# Editing an antibody Fv against a phage head-tail adaptor

The target is a phage head-tail adaptor from Pseudoalteromonas.

Target sequence: MYRLRASQKRHRAKLFNEEKVQGKRGDSKKLVLLSTVKGLFIKKRGDKDSTDSLEVSTAQATFSCDYRANFESVVCIEVGGIRYNVSDVTNVDLANVKLMFDLERNL

Starting Fv, with heavy and light chains each numbered sequentially: VH: EVQLVESGGGLIQPGGSLRLSCSASEFPFEYHEMTWVRQAPGKGLEWVSIIYVKGSTYYADSVKGRFSISRDDSRNTLYLQMNSLRAEDTAVYYCARVRIYWRGDHSYYRFAIWGQGTMVTVSS VL: QSALTQPPSASGSPGQSVTISCTGTRSDVGDLSYVSWYQQHPGKAPKLIISEGSKRPSGVPARFSGSKSGNRASLTVSGLQTEDEADYYCSSSGEDGYSQVFGTGTKVTVL

In silico complex, binder last:
């Protein structure tokens, strides 16, 4: 089991989940800040536009942080002012120690 | 392993009521949206209902007013209360864990974790 | 009547490719760029094989691919194998953002 070392947790990230907002004309959805944490952000080299037939390989970054159960609801992450969609959330080894988020830019 | 197990299906007469349960394990249930999807024999999948983490509920028009989705986060259990049952409600009922993702300013659902289903038969 | 229409069946021999279409039958089904695809073997729960239009979840073979052309999403199974014989459903959100719509389903037969 590999924990993140404190020196690896150098990137500050805003974690967002989706919430329902009641309004006068009915419900709407919005992204709401859940927490700001430090973790490890790794950007994959060579961001690409792809054709619709070839998009299957486009996870553009990962963000890892210490496990928190409520972070499993996270749908978007902002790092360095850039918002990423969360395409997958992994509780590493199901050990409740480390979460890993697979990220794609929402353009 | 992450698991969902449905129970409570059975044979019921038209007009009757039945409560389905979906027991969740190996994940923090209280932080996940949950859904029911049904499949009549020999037919396709039909979405039934969703419950959000904060308790908001939504229903397909075919069940609205008759079915009620609920959750008990302390017991890691999702429920579907089905009232005024009709023959057309005969189906296998699946629970599934919802994963929400955003593209642009719109959100989409996907269902990666499903239970095995429980059969509800509405017949005289 | 689903707002997402699929051919009722498709077939191929082992090693061939099969493509299944998913077409919106009403303008209210939303953007088909981000449909999900589910595989269902007889007597089993559905299994997610494509999400977000084209992303394969971990453990799904690379022979499954998703694509979009116009107002149509497609699932392609290349290198068809006998275990690929199953029903396949596309799915997308309804216009209200809460409803889910499943396609009419396609039975794939491996000859």
């Amino acid at each position: 089991m590999y924990r993140l070392r404190a020196s690896q947790k150098r990137h500050r990230a805003k974690l967002f989940n989706e919430e329902k907002v009641q309004g006068k004309r009915g419900d709407s959805k919005k992204l709401v800040l859940l927490s700001t944490v430090k973790g490890l952000f790794i950007k994959k080299r060579g961001d690409k536009d792809s054709t619709d037939s070839l998009e299957v390989s486009t996870a553009q970054a990962t963000f890892s942080c210490d496990y928190r159960a409520n972070f499993e609801s996270v749908v978007c992450i902002e790092v360095g002012g850039i918002r990423y969609n969360v395409s997958d959330v992994t509780n590493v080894d199901l050990a409740n120690v480390k979460l890993m988020f697979d990220l794609e830019r929402n353009l | 392993e992450v698991q969902l197990v449905e129970s409570g299906g059975g044979l019921i007469q038209p007009g009757g009521s039945l409560r389905l349960s979906c027991s969740a394990s190996e994940f923090p249930f209280e932080y996940h949206e949950m859904t029911w999807v049904r499949q009549a024999p020999g037919k396709g999948l039909e979405w039934v209902s969703i419950i959000y983490v904060k308790g908001s509920t939504y229903y397909a028009d075919s069940v609205k007013g008759r079915f009620s989705i609920s959750r008990d986060d302390s017991r890691n259990t999702l429920y579907l209360q089905m009232n005024s049952l009709r023959a057309e409600d005969t189906a296998v009922y699946y629970c599934a864990r919802v994963r929400i993702y955003w593209r642009g300013d719109h959100s989409y659902y996907r269902f990666a974790i499903w239970g095995q289903g429980t059969m509800v038969t509405v017949s005289s | 009547q689903s707002a997402l229409t699929q051919p009722p069946s498709a077939s191929g021999s082992p090693g061939q490719s099969v493509t299944i279409s998913c077409t919106g039958t009403r303008s209210d089904v939303g953007d088909l760029s981000y449909v999900s695809w589910y595989q269902q073997h007889p007597g089993k729960a559905p299994k997610l094989i494509i999400s977000e239009g084209s992303k394969r979840p971990s453990g799904v073979p690379a022979r499954f691919s998703g694509s979009k052309s116009g107002n149509r999403a497609s699932l392609t199974v290349s290198g068809l194998q006998t275990e690929d014989e199953a029903d396949y459903y596309c799915s997308s959100s309804g216009e209200d953002g809460y409803s889910q719509v499943f396609g009419t389903g396609t039975k794939v037969t491996v000859l």

All structures and effects reported here are computational predictions of the interface, not measurements.

## The heavy CDR3 loop

Round 1 edits heavy tyrosine 101 to leucine, and the predicted effect is positive. The tyrosine only grazes target Val86, whereas the leucine packs against target Ser87. Heavy Arg99 and Arg103 also gain packing on target Val89 and Asn85, although hydrogen bonds from heavy Trp102 and Gly104 are lost. The smaller side chain may let the loop settle against this strand. This design becomes the reference, the best so far, on which further edits are made.

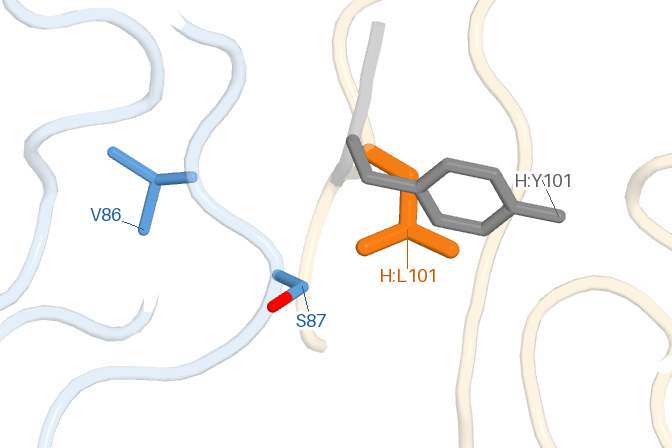
Heavy tyrosine 101 to leucine near target Val86 and Ser87, with the old side chain gray, the new one orange and target residues blue. These views use one predicted model apiece and draw its polar contacts as dashes; the discussion ignores those that don't recur across predictions.

Round 2, heavy isoleucine 100 to histidine, has a negative predicted effect. Isoleucine packs on target Glu18 and Val75. Histidine adds a hydrogen bond to Glu18 but leaves Val75, suggesting that the nonpolar contact is worth more than the polar one.

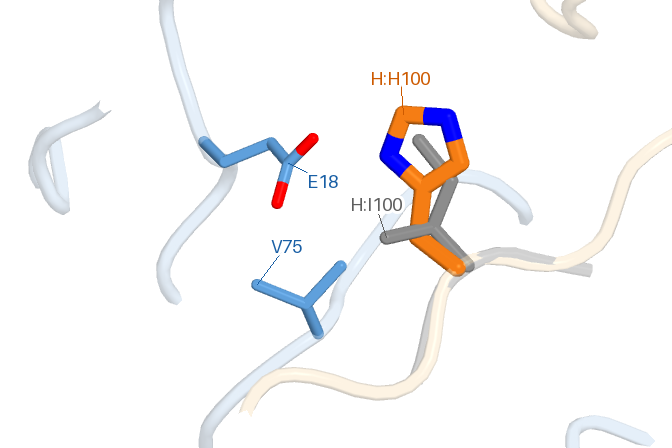
Heavy isoleucine 100 to histidine, with target Glu18 and Val75.

## Heavy CDR1 and light CDR3

Round 3 changes heavy tyrosine 31 to methionine, with a strongly negative predicted effect. The tyrosine rests on Ala69 and Asn70 in a helical part of the target, and the variant cannot be placed reliably. A flexible chain may be a poor substitute for the ring's broad face.

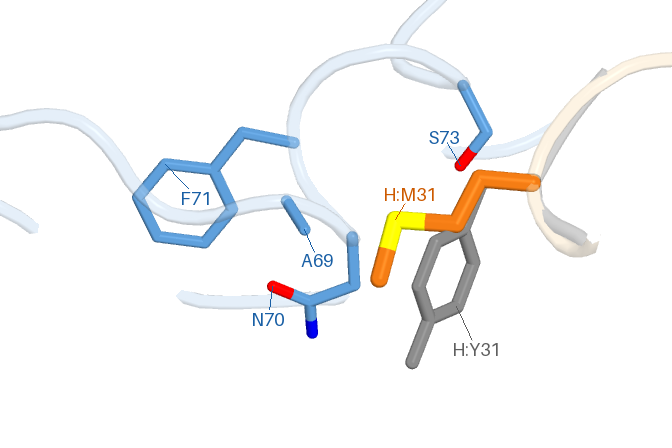
Heavy tyrosine 31 to methionine, laid onto the earlier design's pose, with target Ala69, Asn70, Phe71 and Ser73.

In round 4, heavy proline 28 to lysine, the predicted effect is strongly negative. Proline packs on target Ala69 and Glu72. Lysine could in principle pair with that glutamate, but no dependable binding mode emerges.

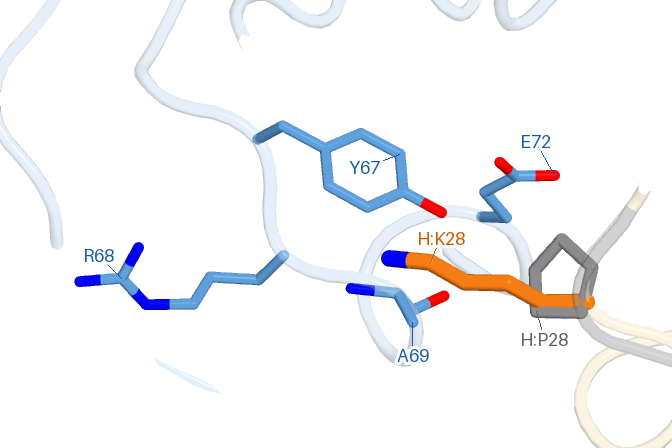
Heavy proline 28 to lysine, laid onto the earlier design's pose, with target Tyr67, Arg68, Ala69 and Glu72.

Round 5 takes heavy proline 28 to asparagine, and the predicted effect is again strongly negative. The placement is uncertain with this short, neutral side chain too, so the loss of proline's compact packing or backbone restraint may explain both results.

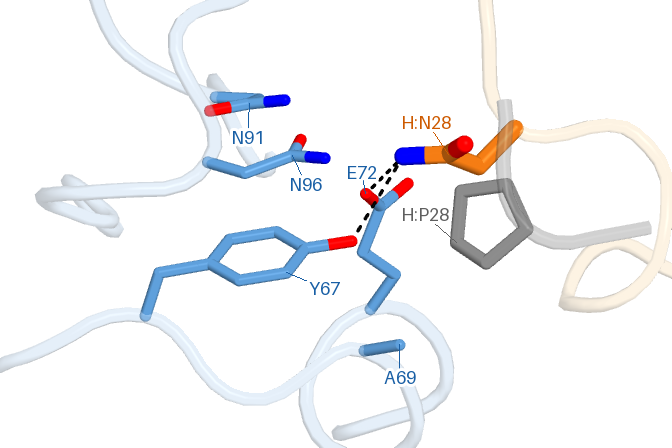
Heavy proline 28 to asparagine, with target Tyr67, Ala69, Glu72, Asn91 and Asn96.

Editing heavy histidine 32 to tryptophan in round 6 gives a negative predicted effect. Both rings pack on target Glu72, but only histidine hydrogen-bonds to it, which probably accounts for the difference.

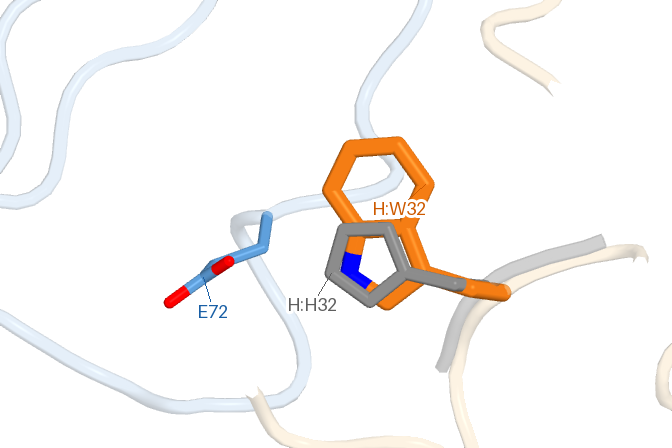
Heavy histidine 32 to tryptophan, with target Glu72.

For round 7, light glycine 97 to threonine, the predicted effect is strongly negative. The glycine backbone hydrogen-bonds to target Lys29 in the starting design, while the threonine variant has no trustworthy placement. A branched side chain may crowd the loop or disfavor a turn that glycine allows.

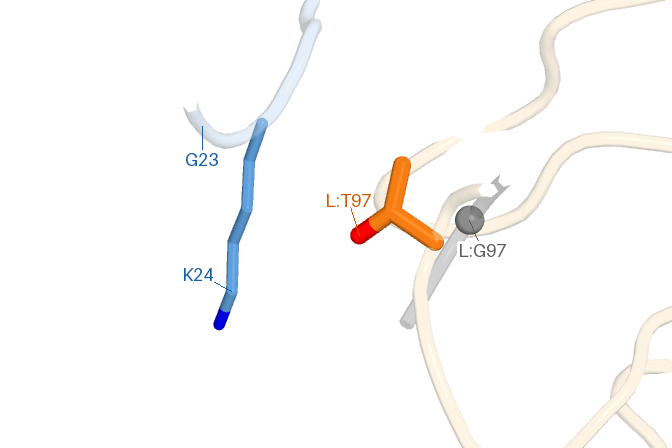
Light glycine 97 to threonine, with target Gly23 and Lys24.

Round 8 edits light tyrosine 98 to histidine, and the predicted effect is neutral. Histidine packs on target Lys20, which tyrosine only brushes in the reference. The closer contact brings no clear benefit, so tyrosine stays.

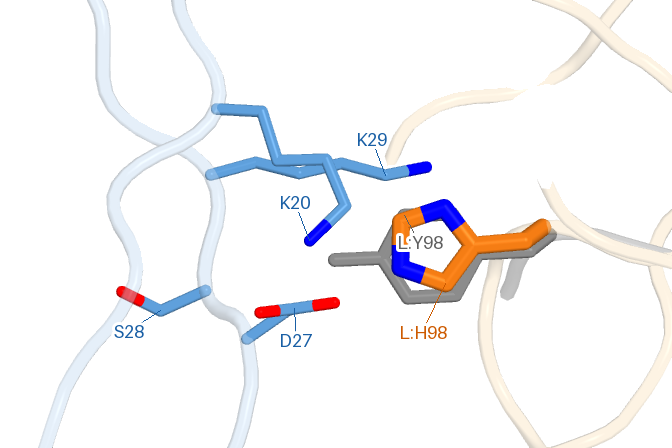
Light tyrosine 98 to histidine, with target Lys20, Asp27, Ser28 and Lys29.

Round 9, heavy histidine 32 to arginine, is negative in its predicted effect. Arginine still packs on target Glu72 and replaces the hydrogen bond with a salt bridge. Elsewhere, heavy Tyr52 gains a hydrogen bond to target Glu18, but heavy Leu101 loses its packing on target Ser87. Both replacements at position 32 are larger than histidine, so fit may matter more here than charge.

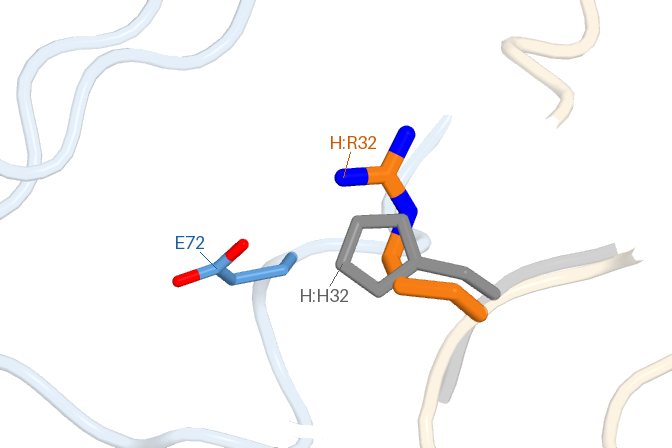
Heavy histidine 32 to arginine, with target Glu72.

## Contacts along the target's strands

Round 10 changes heavy arginine 110 to leucine, and the predicted effect is strongly negative. Arginine forms a salt bridge with target Asp88 and a hydrogen bond to the backbone of target Ser87. Leucine can do neither and makes no lasting contact. Heavy Arg99 takes over the Ser87 bond but gives up target Glu72, Val74 and Val89, so the disruption spreads.

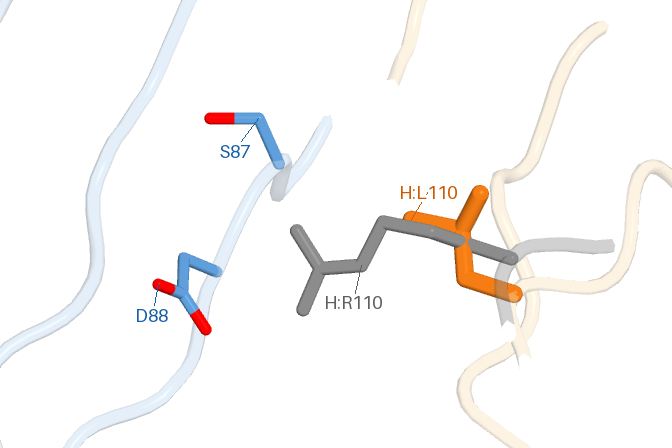
Heavy arginine 110 to leucine, with target Ser87 and Asp88.

Heavy tyrosine 52 to phenylalanine, in round 11, has essentially no predicted effect. Tyrosine is in marginal contact with target Glu18, while phenylalanine packs on target Lys20, and a hydrogen bond from heavy Ser107 to target Lys29 disappears. The hydroxyl seems dispensable, but the reference is unchanged.

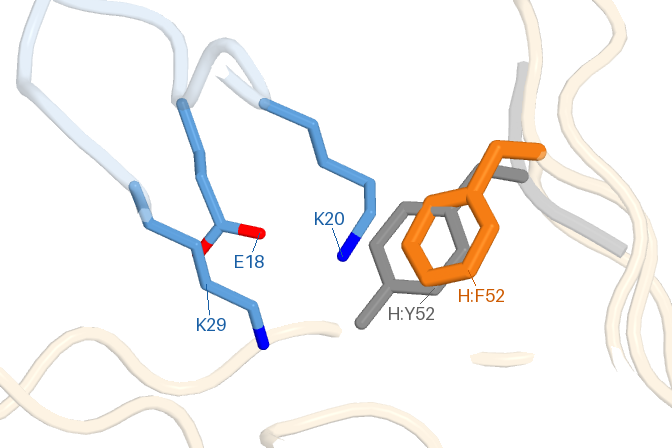
Heavy tyrosine 52 to phenylalanine, with target Glu18, Lys20 and Lys29.

## Sites across both chains

Round 12 combines heavy proline 28 to valine, heavy leucine 101 to phenylalanine and light tyrosine 98 to arginine. The predicted effect is strongly negative. The original residues meet target Ala69 and Glu72, Ser87, and (faintly) Lys20, respectively, while the variant cannot be positioned with confidence. Losing the proline would be consistent with rounds 4 and 5, but no single edit can be blamed.

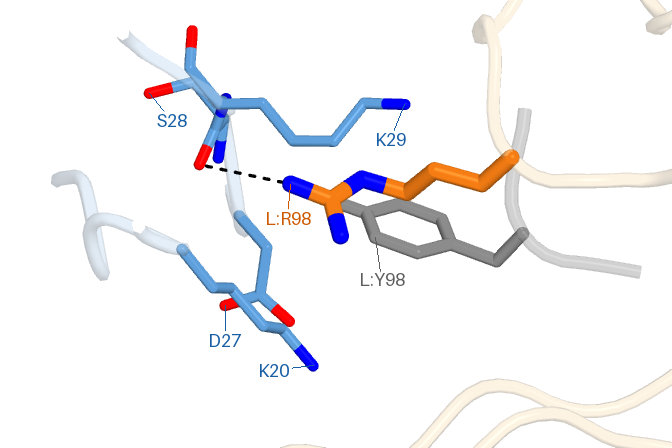
Light tyrosine 98 to arginine, with target Lys20, Asp27, Ser28 and Lys29.

Round 13 edits light proline 57 to arginine, for a positive predicted effect. This CDR2 proline has no stable contact with the target, whereas arginine reaches target Asp88, joining heavy Arg110 in pairing with it. Heavy Gly104 also gains a backbone hydrogen bond to target Lys29, and packing on target Ser87 and Val89 thins. The added salt bridge is the likely source of the gain, and the design becomes the reference.

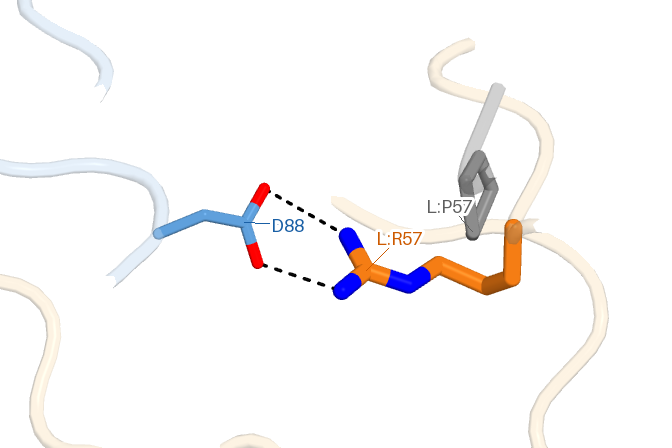
Light proline 57 to arginine, with target Asp88.

With heavy arginine 110 to phenylalanine in round 14, the predicted effect is strongly negative. The ring merely skims target Ser87, forfeiting the hydrogen bond there and the salt bridge to target Asp88. As with leucine, nonpolar bulk seems unable to replace the charged group, even with light Arg57 present.

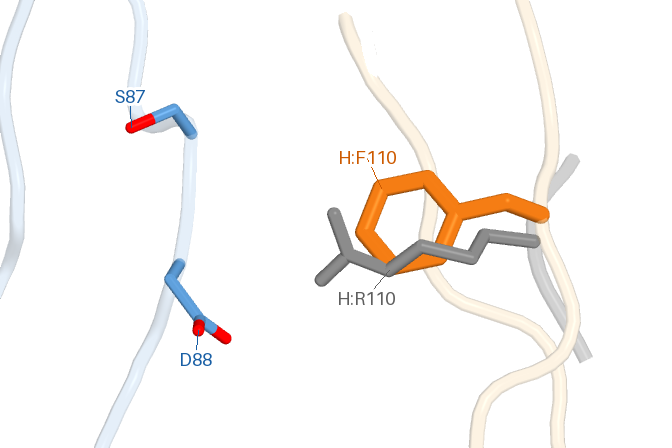
Heavy arginine 110 to phenylalanine, with target Ser87 and Asp88.

Round 15 makes three edits: heavy glutamate 33 to glutamine, heavy tyrosine 58 to glutamine and light glycine 30 to arginine. Together their predicted effect is positive. Heavy Gln58 keeps the tyrosine's hydrogen bond and packing with target Asp27 but releases target Lys20, which gains a hydrogen bond from heavy Tyr109. Light Asp96 forms a backbone hydrogen bond with Asp27, and light Tyr98 packs on it. The other two edited positions make no consistent target contact before or after, although both edits shift the binder's charge toward positive. The gain cannot be assigned to one edit, and all three enter the reference.

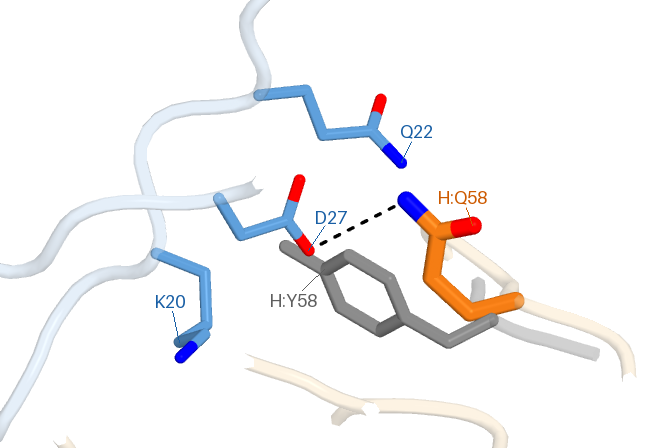
Heavy tyrosine 58 to glutamine, with target Lys20, Gln22 and Asp27.

Round 16 changes heavy serine 107 to aspartate, and the predicted effect is strongly negative. Serine hydrogen-bonds to target Glu18. Aspartate packs on target Lys29 but puts a negative charge beside Glu18, and repulsion plausibly explains why the binder shifts. Heavy Thr57, Ile100 and Trp102 lose contacts with target Gln22, Glu18 and Lys30, respectively.

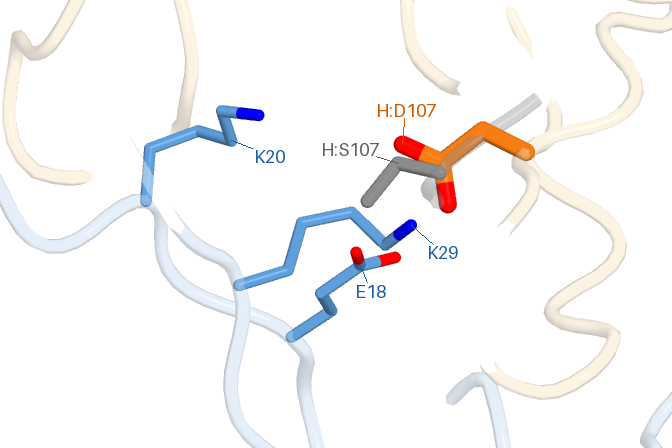
Heavy serine 107 to aspartate, with target Glu18, Lys20 and Lys29.

## The resulting interface

The best design is the reference from round 15, which carries heavy Gln33, Gln58 and Leu101 and light Arg30 and Arg57. Its interface is confidently modelled, and the predicted effect relative to the start is strongly positive.

Final sequence: VH: EVQLVESGGGLIQPGGSLRLSCSASEFPFEYHQMTWVRQAPGKGLEWVSIIYVKGSTQYADSVKGRFSISRDDSRNTLYLQMNSLRAEDTAVYYCARVRILWRGDHSYYRFAIWGQGTMVTVSS VL: QSALTQPPSASGSPGQSVTISCTGTRSDVRDLSYVSWYQQHPGKAPKLIISEGSKRRSGVPARFSGSKSGNRASLTVSGLQTEDEADYYCSSSGEDGYSQVFGTGTKVTVL

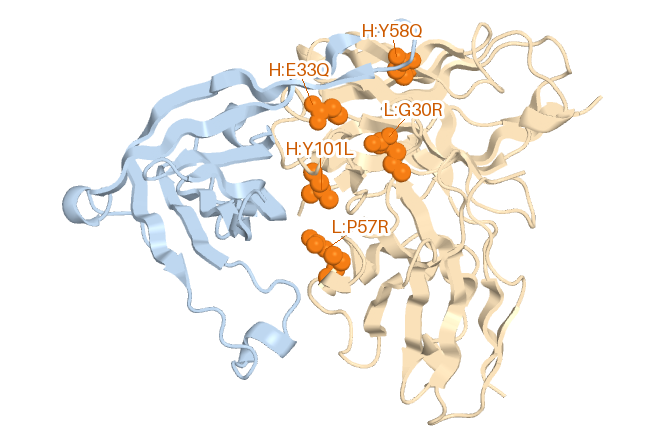
The whole final complex, with the target pale blue, the binder pale orange and side chains that differ from the start as orange spheres.

## What the target wants from a binder

The predictions favor positive charge at target Asp88, supplied by heavy Arg110 and light Arg57. Against the target's Ala69, Asn70 and Glu72, they favor heavy Pro28 and Tyr31 for packing and a compact hydrogen-bonding partner in heavy His32.

In heavy CDR3, they favor aliphatic side chains at positions 100 and 101 and a small, neutral hydrogen-bond donor at 107, facing target Glu18. Heavy Trp102 packs broadly on the target and heavy Arg103 pairs with target Glu104, though neither is tested by an edit. Around target Lys20 and Asp27, glycine is preferred at light 97, while heavy 52 and light 98 each tolerate another aromatic ring.

The edits to avoid are those that put an acid beside target Glu18, a nonpolar residue at heavy 110, a larger side chain at heavy 32 or a branched one at light 97. Replacing heavy Pro28 or Tyr31 is also disfavored, and a new polar bond does not reliably make up for lost packing.